# Side-chain replacements in a minibinder for a SegE-like GIY-YIG protein

The target is a putative endonuclease with a SegE-like GIY-YIG domain. The site spans two helical stretches and the long loop between them.

Target sequence: MNEWQYSPDWSEDELLDGSSVGFVYLFQFEDGYYIGVKQIWKGVKDCTKLTGAEKENGWRGYKTSSKKVQSMIDSGLNYTRTILWGFETMTEANYVESFLILTHSLAENILNKAMMTKCRIPNNTQKRKLKGIIRTIEEWLGNM

Starting binder, a helical minibinder: SQARRDEARYRELLRQLMDSDLSEEETIEALVEILALLAKNNPEFFDAFAEQVAREGESAFQVVLLLREEAGRILGKFSGLKTPEDIRDFLARQ

Predicted structure:
């Protein structure tokens, strides 16, 4: 399993500093890419609820929920995997993942076949924050 | 190619829904065009999305509309669409 890469301004230390409970990620293959989301800590969906005693949710070796992507990795195809952004709540992470999948659904090389459906409505402050995050991620994806 | 032009238009419509001050009518028109482009260019994804609408109702449109203040009224316009065929029939009438 290849090590996680990190987008600009992110690192493992920043991901684990208590400000994030989940992240949106990218798997890239020669001829395809997959966007996903992963919860970092078992049972904790809001960083204000972190105590320091939490157990990790298997994120270090995570291969996605896609059986096709799992099969591509297991067959030995070359890939990179990148953590794009860490989120204070799973609500935010799930929304950004779903919006990115929808936006990329007509890209020739997209591997996602569906998006997550259960997104809570963010408040107006969160909406403005998420718009900024989405713009930044899309800028990075366009440069990759 | 037409596929690349369709993708560019699709992404621009989603950007407008996120960033622009669209009227309610303009927002509905953008959603209709987004769905039509999706059905045309990625029917497998469209079918998966429509099955989600069947399971969860109009709330599946929340991903597209959650960044807009008037989302609740707009979501109601889609409340009767329960199956992929309902959505395809709706699009055909536009």
């Amino acid at each position: 399993m290849n090590e996680w890469q990190y987008s600009p301004d992110w690192s493992e230390d920043e991901l684990l500093d208590g400000s994030s409970v989940g992240f949106v990620y990218l798997f890239q293959f020669e001829d395809g890419y997959y966007i996903g989301v992963k919860q970092i800590w078992k049972g904790v969906k809001d960083c204000t609820k972190l105590t320091g005693a939490e157990k990790e949710n298997g994120w270090r070796g995570y291969k996605t929920s896609s059986k096709k992507v799992q099969s591509m990795i297991d067959s030995g195809l070359n890939y990179t995997r990148t953590i794009l952004w860490g989120f204070e709540t799973m609500t935010e992470a799930n929304y950004v993942e779903s919006f990115l999948i929808l936006t990329h659904s007509l890209a020739e090389n997209i591997l996602n076949k569906a998006m997550m459906t259960k997104c809570r409505i963010p408040n107006n402050t969160q909406k403005r924050k998420l718009k900024g995050i989405i713009r930044t991620i899309e800028e990075w994806l366009g440069n990759m | 190619s037409q596929a690349r032009r369709d993708e560019a238009r699709y992404r621009e419509l989603l950007r407008q829904l996120m960033d622009s001050d669209l009227s309610e009518e303009e927002t509905i028109e953008a959603l209709v065009e987004i769905l039509a482009l999706l059905a045309k260019n990625n029917p497998e994804f469209f079918d998966a999305f429509a099955e989600q609408v069947a399971r969860e109702g109009e709330s599946a449109f929340q991903v597209v509309l959650l960044l807009r203040e008037e989302a609740g009224r707009i979501l109601g316009k889609f409340s009767g669409l329960k199956t992929p065929e309902d959505i395809r029939d709706f699009l055909a009438r536009q």

Structures here are model-generated, and binding effects are predicted from them rather than measured. Each step alters the baseline, the best design so far. Replacements are always in the binder; residues numbered 95 and above are the target's.

## Step 1: F49A and V63H

With F49A and V63H, the binder is predicted to bind far less tightly. In helix 3, alanine loses the ring's contact with target M115. In helix 4, histidine gives up valine's contacts with Y95, F99 and M115. Both plausibly weaken hydrophobic packing.

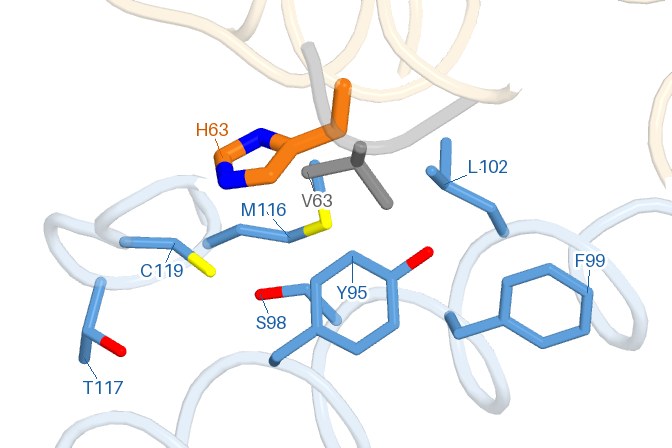
V63H near target Y95, S98, F99 and C119, with the old side chain gray, the new orange and target residues blue. These views use one predicted model apiece and draw its polar contacts as dashes; the text counts only contacts that most of the models share.

## Step 2: R11K and L67Q

Carrying R11K and L67Q, the binder is about unchanged in predicted binding, so the baseline stands. Lysine in helix 1 loses the salt bridge to target E138, and glutamine in helix 4 only grazes I121 and K127. The contacts do not explain this tolerance.

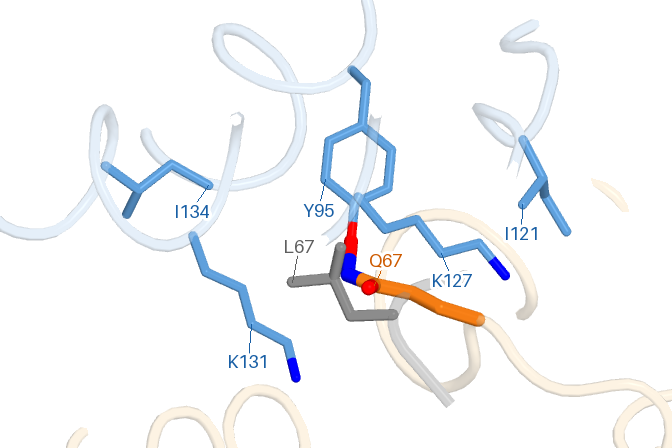
L67Q near target Y95, I121, K127 and K131.

## Step 3: N42H and E56D

For N42H and E56D, the predicted binding outlook is negative. Loop residue N42 loses its hydrogen bond to the target's S105 backbone. In helix 3, the shorter aspartate seems unable to reach T117 for glutamate's hydrogen bond.

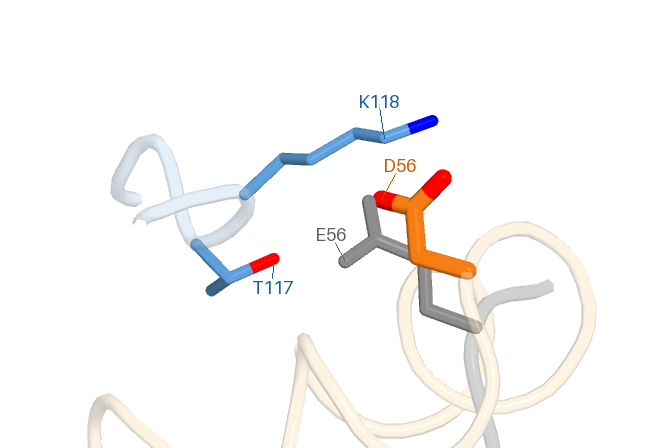
E56D beside target T117 and K118.

## Step 4: E7L and R11S

My read on E7L and R11S is a probable loss in predicted affinity. Along helix 1, leucine keeps target L106 but loses A107, while serine appears too short to reach T103 or E138.

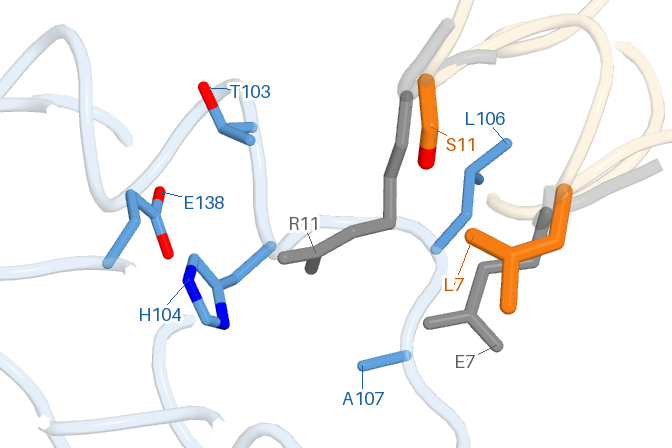
E7L and R11S near target T103, L106, A107 and E138.

## Step 5: L14Q and E44Y

With L14Q and E44Y, modelled binding is much weaker. L14 in helix 1 lay against target L102 and T103, and E44 in helix 3 paired with K113. The variant has no reliable placement, but losing both a nonpolar contact and a charge pair could explain the result.

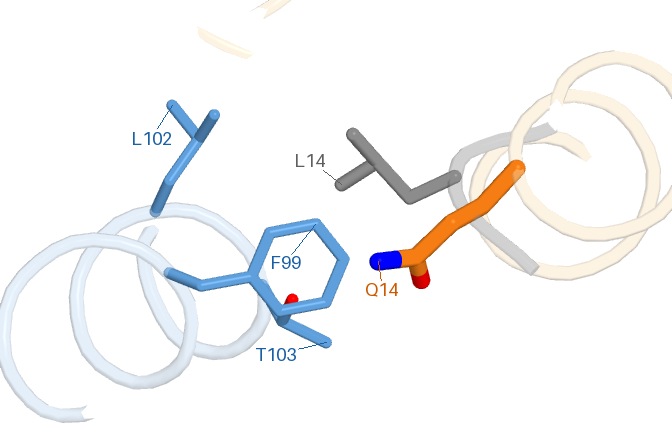
L14Q, overlaid on the earlier pose, near target F99, L102 and T103.

## Step 6: L14F and V53A

Carrying L14F and V53A, the binder improves in predicted binding and becomes the baseline. Phenylalanine keeps leucine's contacts with target L102 and T103, offering a broader nonpolar face. In helix 3, alanine meets T117 and hydrogen-bonds to it through the backbone, where valine had no lasting contact. The smaller residue may let the helix approach more closely, though either replacement could be responsible.

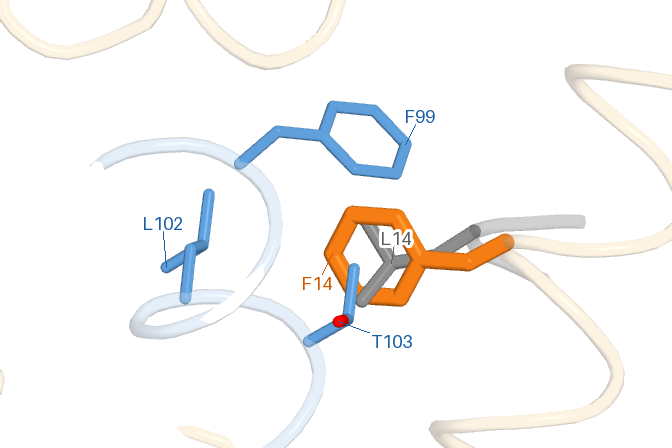
L14F near target F99, L102 and T103.

## Step 7: M18E and A48V

The predicted outlook for M18E and A48V is strongly negative. M18 in helix 1 rested on target F99, K131 and I134, while A48 in helix 3 only brushed K113. The variant's position is uncertain; a carboxylate probably suits methionine's largely greasy surroundings poorly.

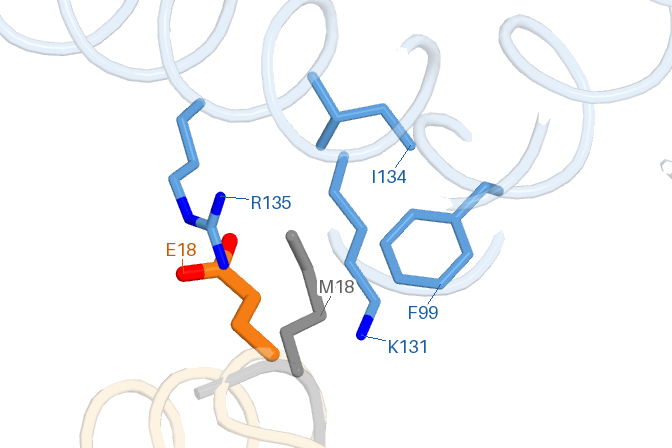
M18E, overlaid on the earlier pose, near target F99, K131 and I134.

## Step 8: L66N and E69T

I read L66N and E69T as a probable gain in predicted affinity, and both are carried forward. In helix 4, asparagine gives up leucine's packing on target Y95, C119, I121 and P122, and its backbone hydrogen-bonds to K127. Loop position 69 touches the target only lightly before and after. These contacts leave the gain unexplained.

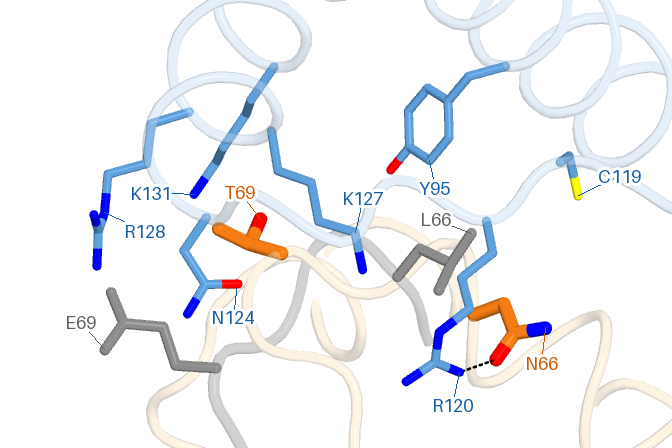
L66N and E69T near target Y95, C119, R120 and K127.

## Step 9: E7Q and L67P

With E7Q and L67P, the binder is expected to bind far less tightly. Glutamine retains only target L106. Proline contacts I121 instead of Y95 and F99, loses the backbone hydrogen bond to Y95, and the binder shifts. Lacking an amide hydrogen, proline may distort helix 4.

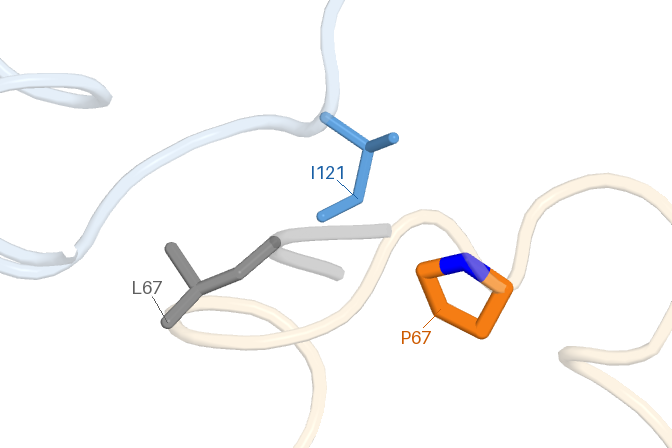
L67P near target I121, with the old binder overlaid on the new pose.

## Step 10: N42Y and L67F

Carrying N42Y and L67F, the binder roughly matches the baseline in predicted binding, and neither is kept. Tyrosine lies against target S105 without asparagine's hydrogen bond. Phenylalanine keeps Y95 and F99 and adds S98 and L102, so a gain and a loss may cancel.

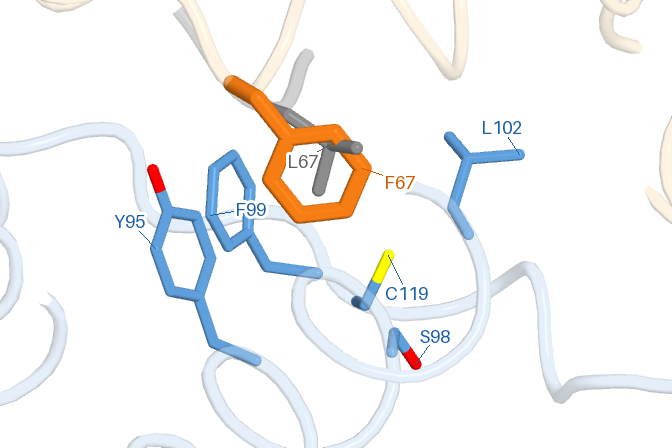
L67F among target Y95, S98, F99 and L102.

## Step 11: A53Y and E56D

For A53Y and E56D, the computed binding outlook is unfavorable. Aspartate still meets target K118, but position 53 loses T117, as do the binder's F49 and V63. Tyrosine may be too bulky for the close approach alanine allows.

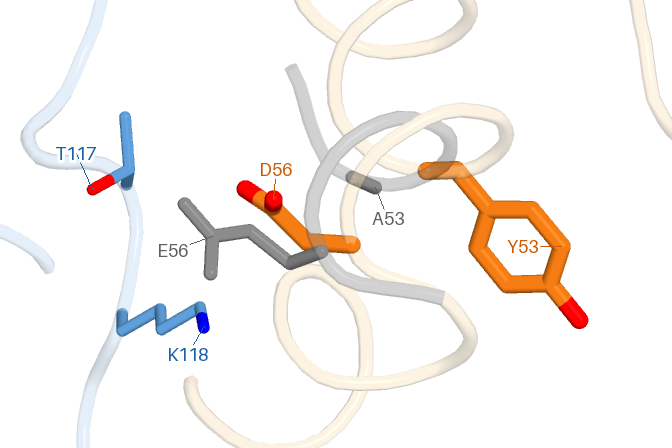
A53Y and E56D beside target T117 and K118.

## Step 12: E7Q and E56F

My read on E7Q and E56F is a large loss in predicted affinity. Both positions keep their partners, target L106 and A107 for 7 and K118 for 56, but the binder's A53 and V63 leave T117. Removing an acid beside a lysine may matter, although aspartate has not been favored at 56 either.

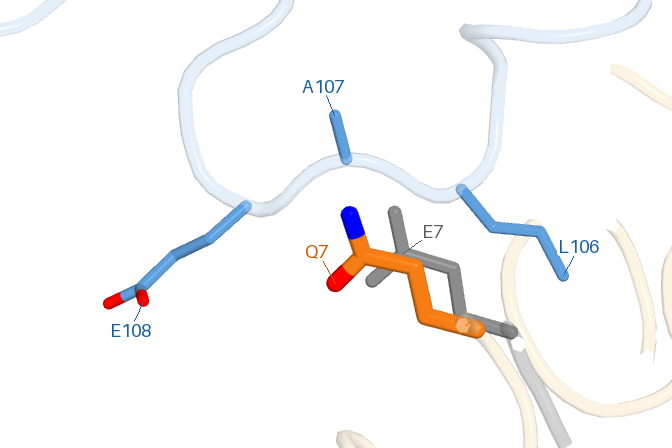
E7Q near target L106, A107 and E108.

## Step 13: D6W and Q52M

With D6W and Q52M, predicted binding falls sharply. D6 in helix 1 hardly reached target L106, while Q52 in helix 3 lay against T117. No dependable complex emerges, so the cause stays open.

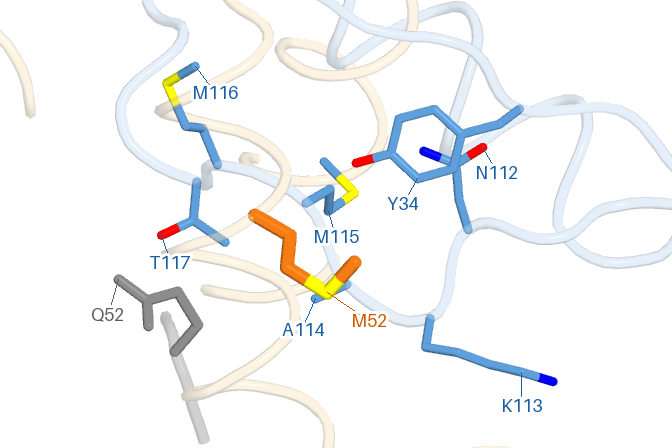
Q52M, overlaid on the earlier pose, near target K113, M115 and T117.

## Step 14: R11V and L38F

Carrying R11V and L38F, the binder is greatly impaired in predicted binding. R11 reached target T103, H104 and E138; L38 in helix 2 skimmed L102, S105 and L106. The new arrangement is unresolved, but valine lacks arginine's reach and charge, and phenylalanine might crowd the interface.

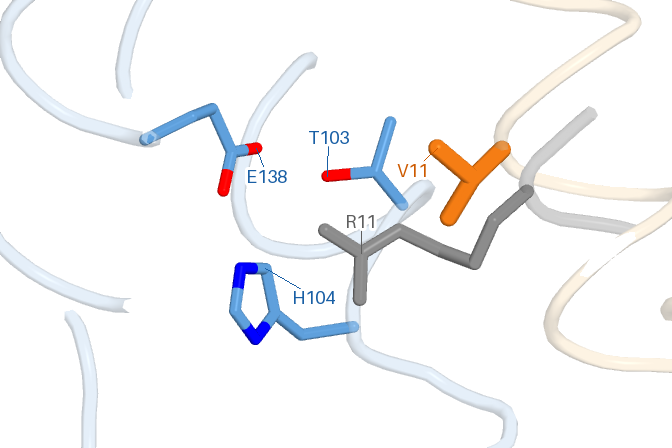
R11V near target T103, H104 and E138.

## Step 15: R11L and A71L

The predicted outlook for R11L and A71L is very poor. Leucine at 11 keeps target T103 but loses H104 and E138, and loop position 71 loses its faint contact with N124 and K127. Among the replacements at 11, only lysine appears in a tolerated pair, suggesting a preference for long, basic side chains.

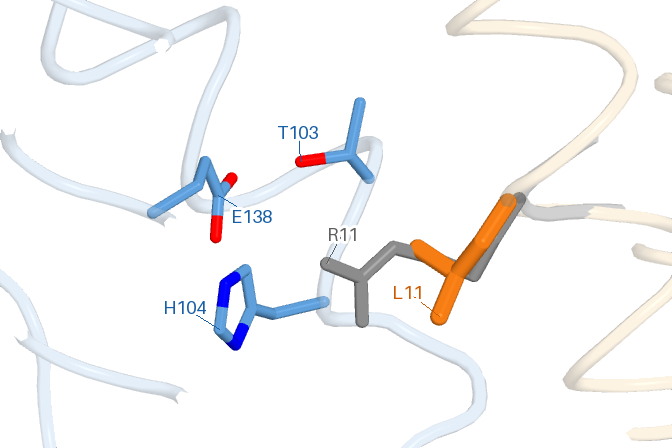
R11L near target T103, H104 and E138.

## Step 16: F45Q and A48G

I read F45Q and A48G as a steep drop in predicted affinity. F45 in helix 3 nestled among target I101, S105, K113, A114 and M115. Glutamine keeps only A114 and a hydrogen bond to S105, glycine loses a glancing contact with K113, and the binder moves. A polar amide probably fills this niche poorly, and glycine may loosen the helix.

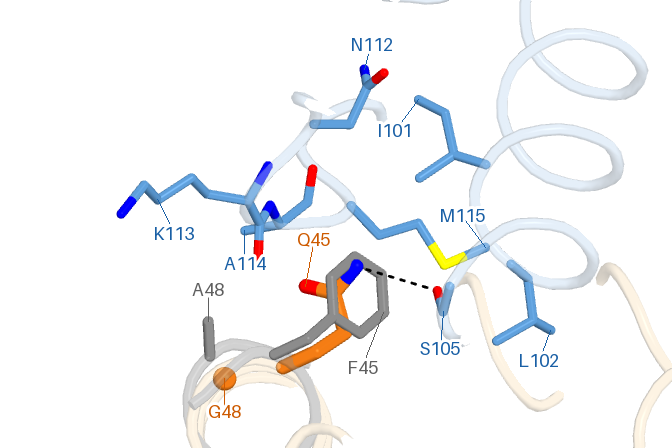
F45Q and A48G near target I101, S105, K113, A114 and M115.

## Step 17: E25A and N42D

With E25A and N42D, the modelled binder holds far less tightly. Position 25 in helix 2 has no steady target contact either way. Aspartate loses the hydrogen bond to the target's S105 backbone, perhaps because it cannot donate as asparagine does, and helix 3 loses contacts with T117 as the binder shifts. That bond alone may not explain the loss, since the N42Y pair managed without it.

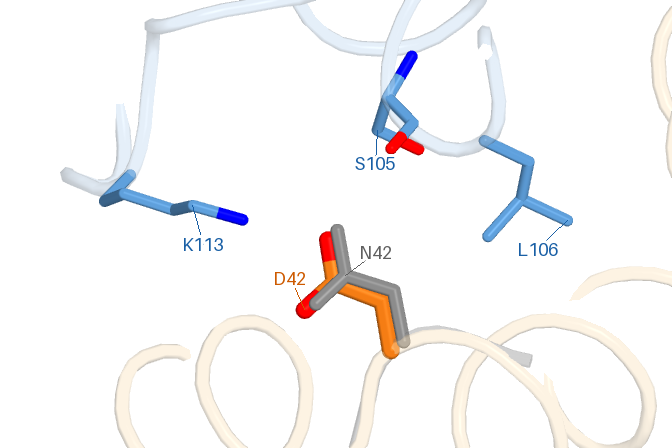
N42D near target S105, L106 and K113.

## Step 18: V32Q and R68F

Carrying V32Q and R68F, the binder improves in predicted binding, and both join the baseline. Position 32 in helix 2 stays off the interface. In helix 4, phenylalanine keeps the backbone hydrogen bond to target K127 and adds packing on F99. The binder's N66 and T69 also gain backbone hydrogen bonds with I121 and R120, respectively. The aromatic contact is a plausible cause, though it is not tested alone.

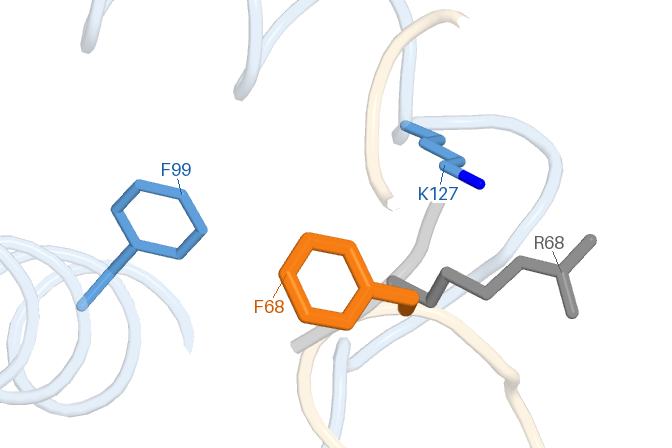
R68F beside target F99 and K127.

## Step 19: E7Y and L67R

For E7Y and L67R, the predicted binding outlook is negative. Tyrosine adds target H104 to its contacts. Arginine keeps Y95, meets I121 and hydrogen-bonds to the T117 backbone, but leaves F99 and C119. A positive charge may be unwelcome near this lysine- and arginine-rich stretch.

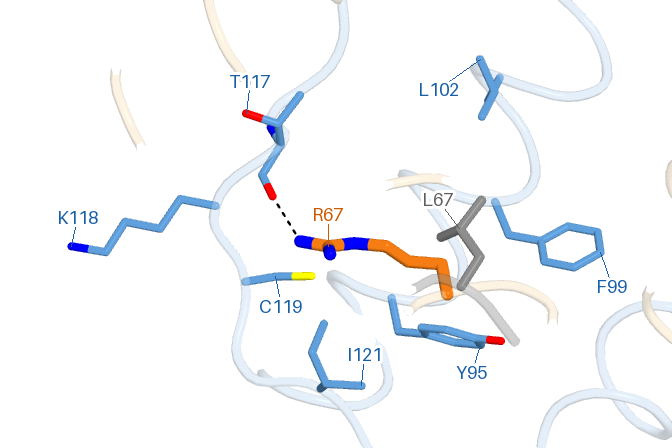
L67R near target Y95, F99, T117 and I121.

## What this target wants

The best design, from step 18, carries L14F, V32Q, V53A, L66N, R68F and E69T. It is predicted to bind far better than the start, with a confidently modelled interface.

Final sequence: SQARRDEARYRELFRQLMDSDLSEEETIEALQEILALLAKNNPEFFDAFAEQAAREGESAFQVVLNLFTEAGRILGKFSGLKTPEDIRDFLARQ

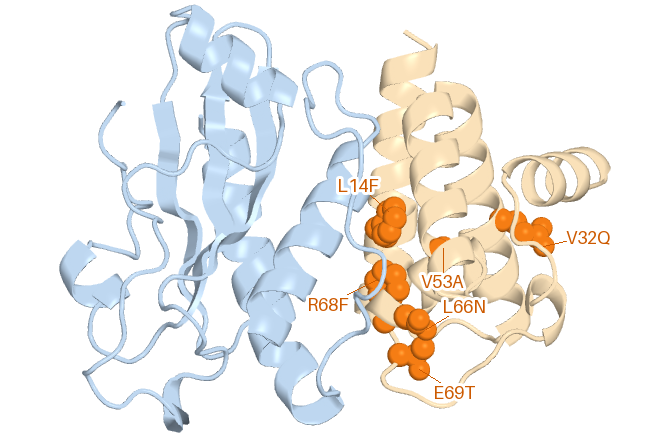
The final complex, with the target pale blue, the binder pale orange and side chains that differ from the start as orange spheres.

Because replacements come in pairs, individual preferences are inferences. The predictions favor a hydrophobic center: binder F14 on target L102 and T103, F45 and F49 around M115, and M18, L67 and F68 on F99. Position 67 has some latitude, with glutamine and phenylalanine each tolerated in a pair.

Around that center, they favor retaining the binder's hydrogen bonds from Y10 and N42 to S105, a long basic residue at 11, small alanine at 53, and glutamate at 56 beside T117 and K118. Polar N66 and T69 lie along the target loop at R120.

They disfavor polar or charged residues at 14, 18 and 45, stripping the ring from 49, bulk at 53, and proline or arginine at 67.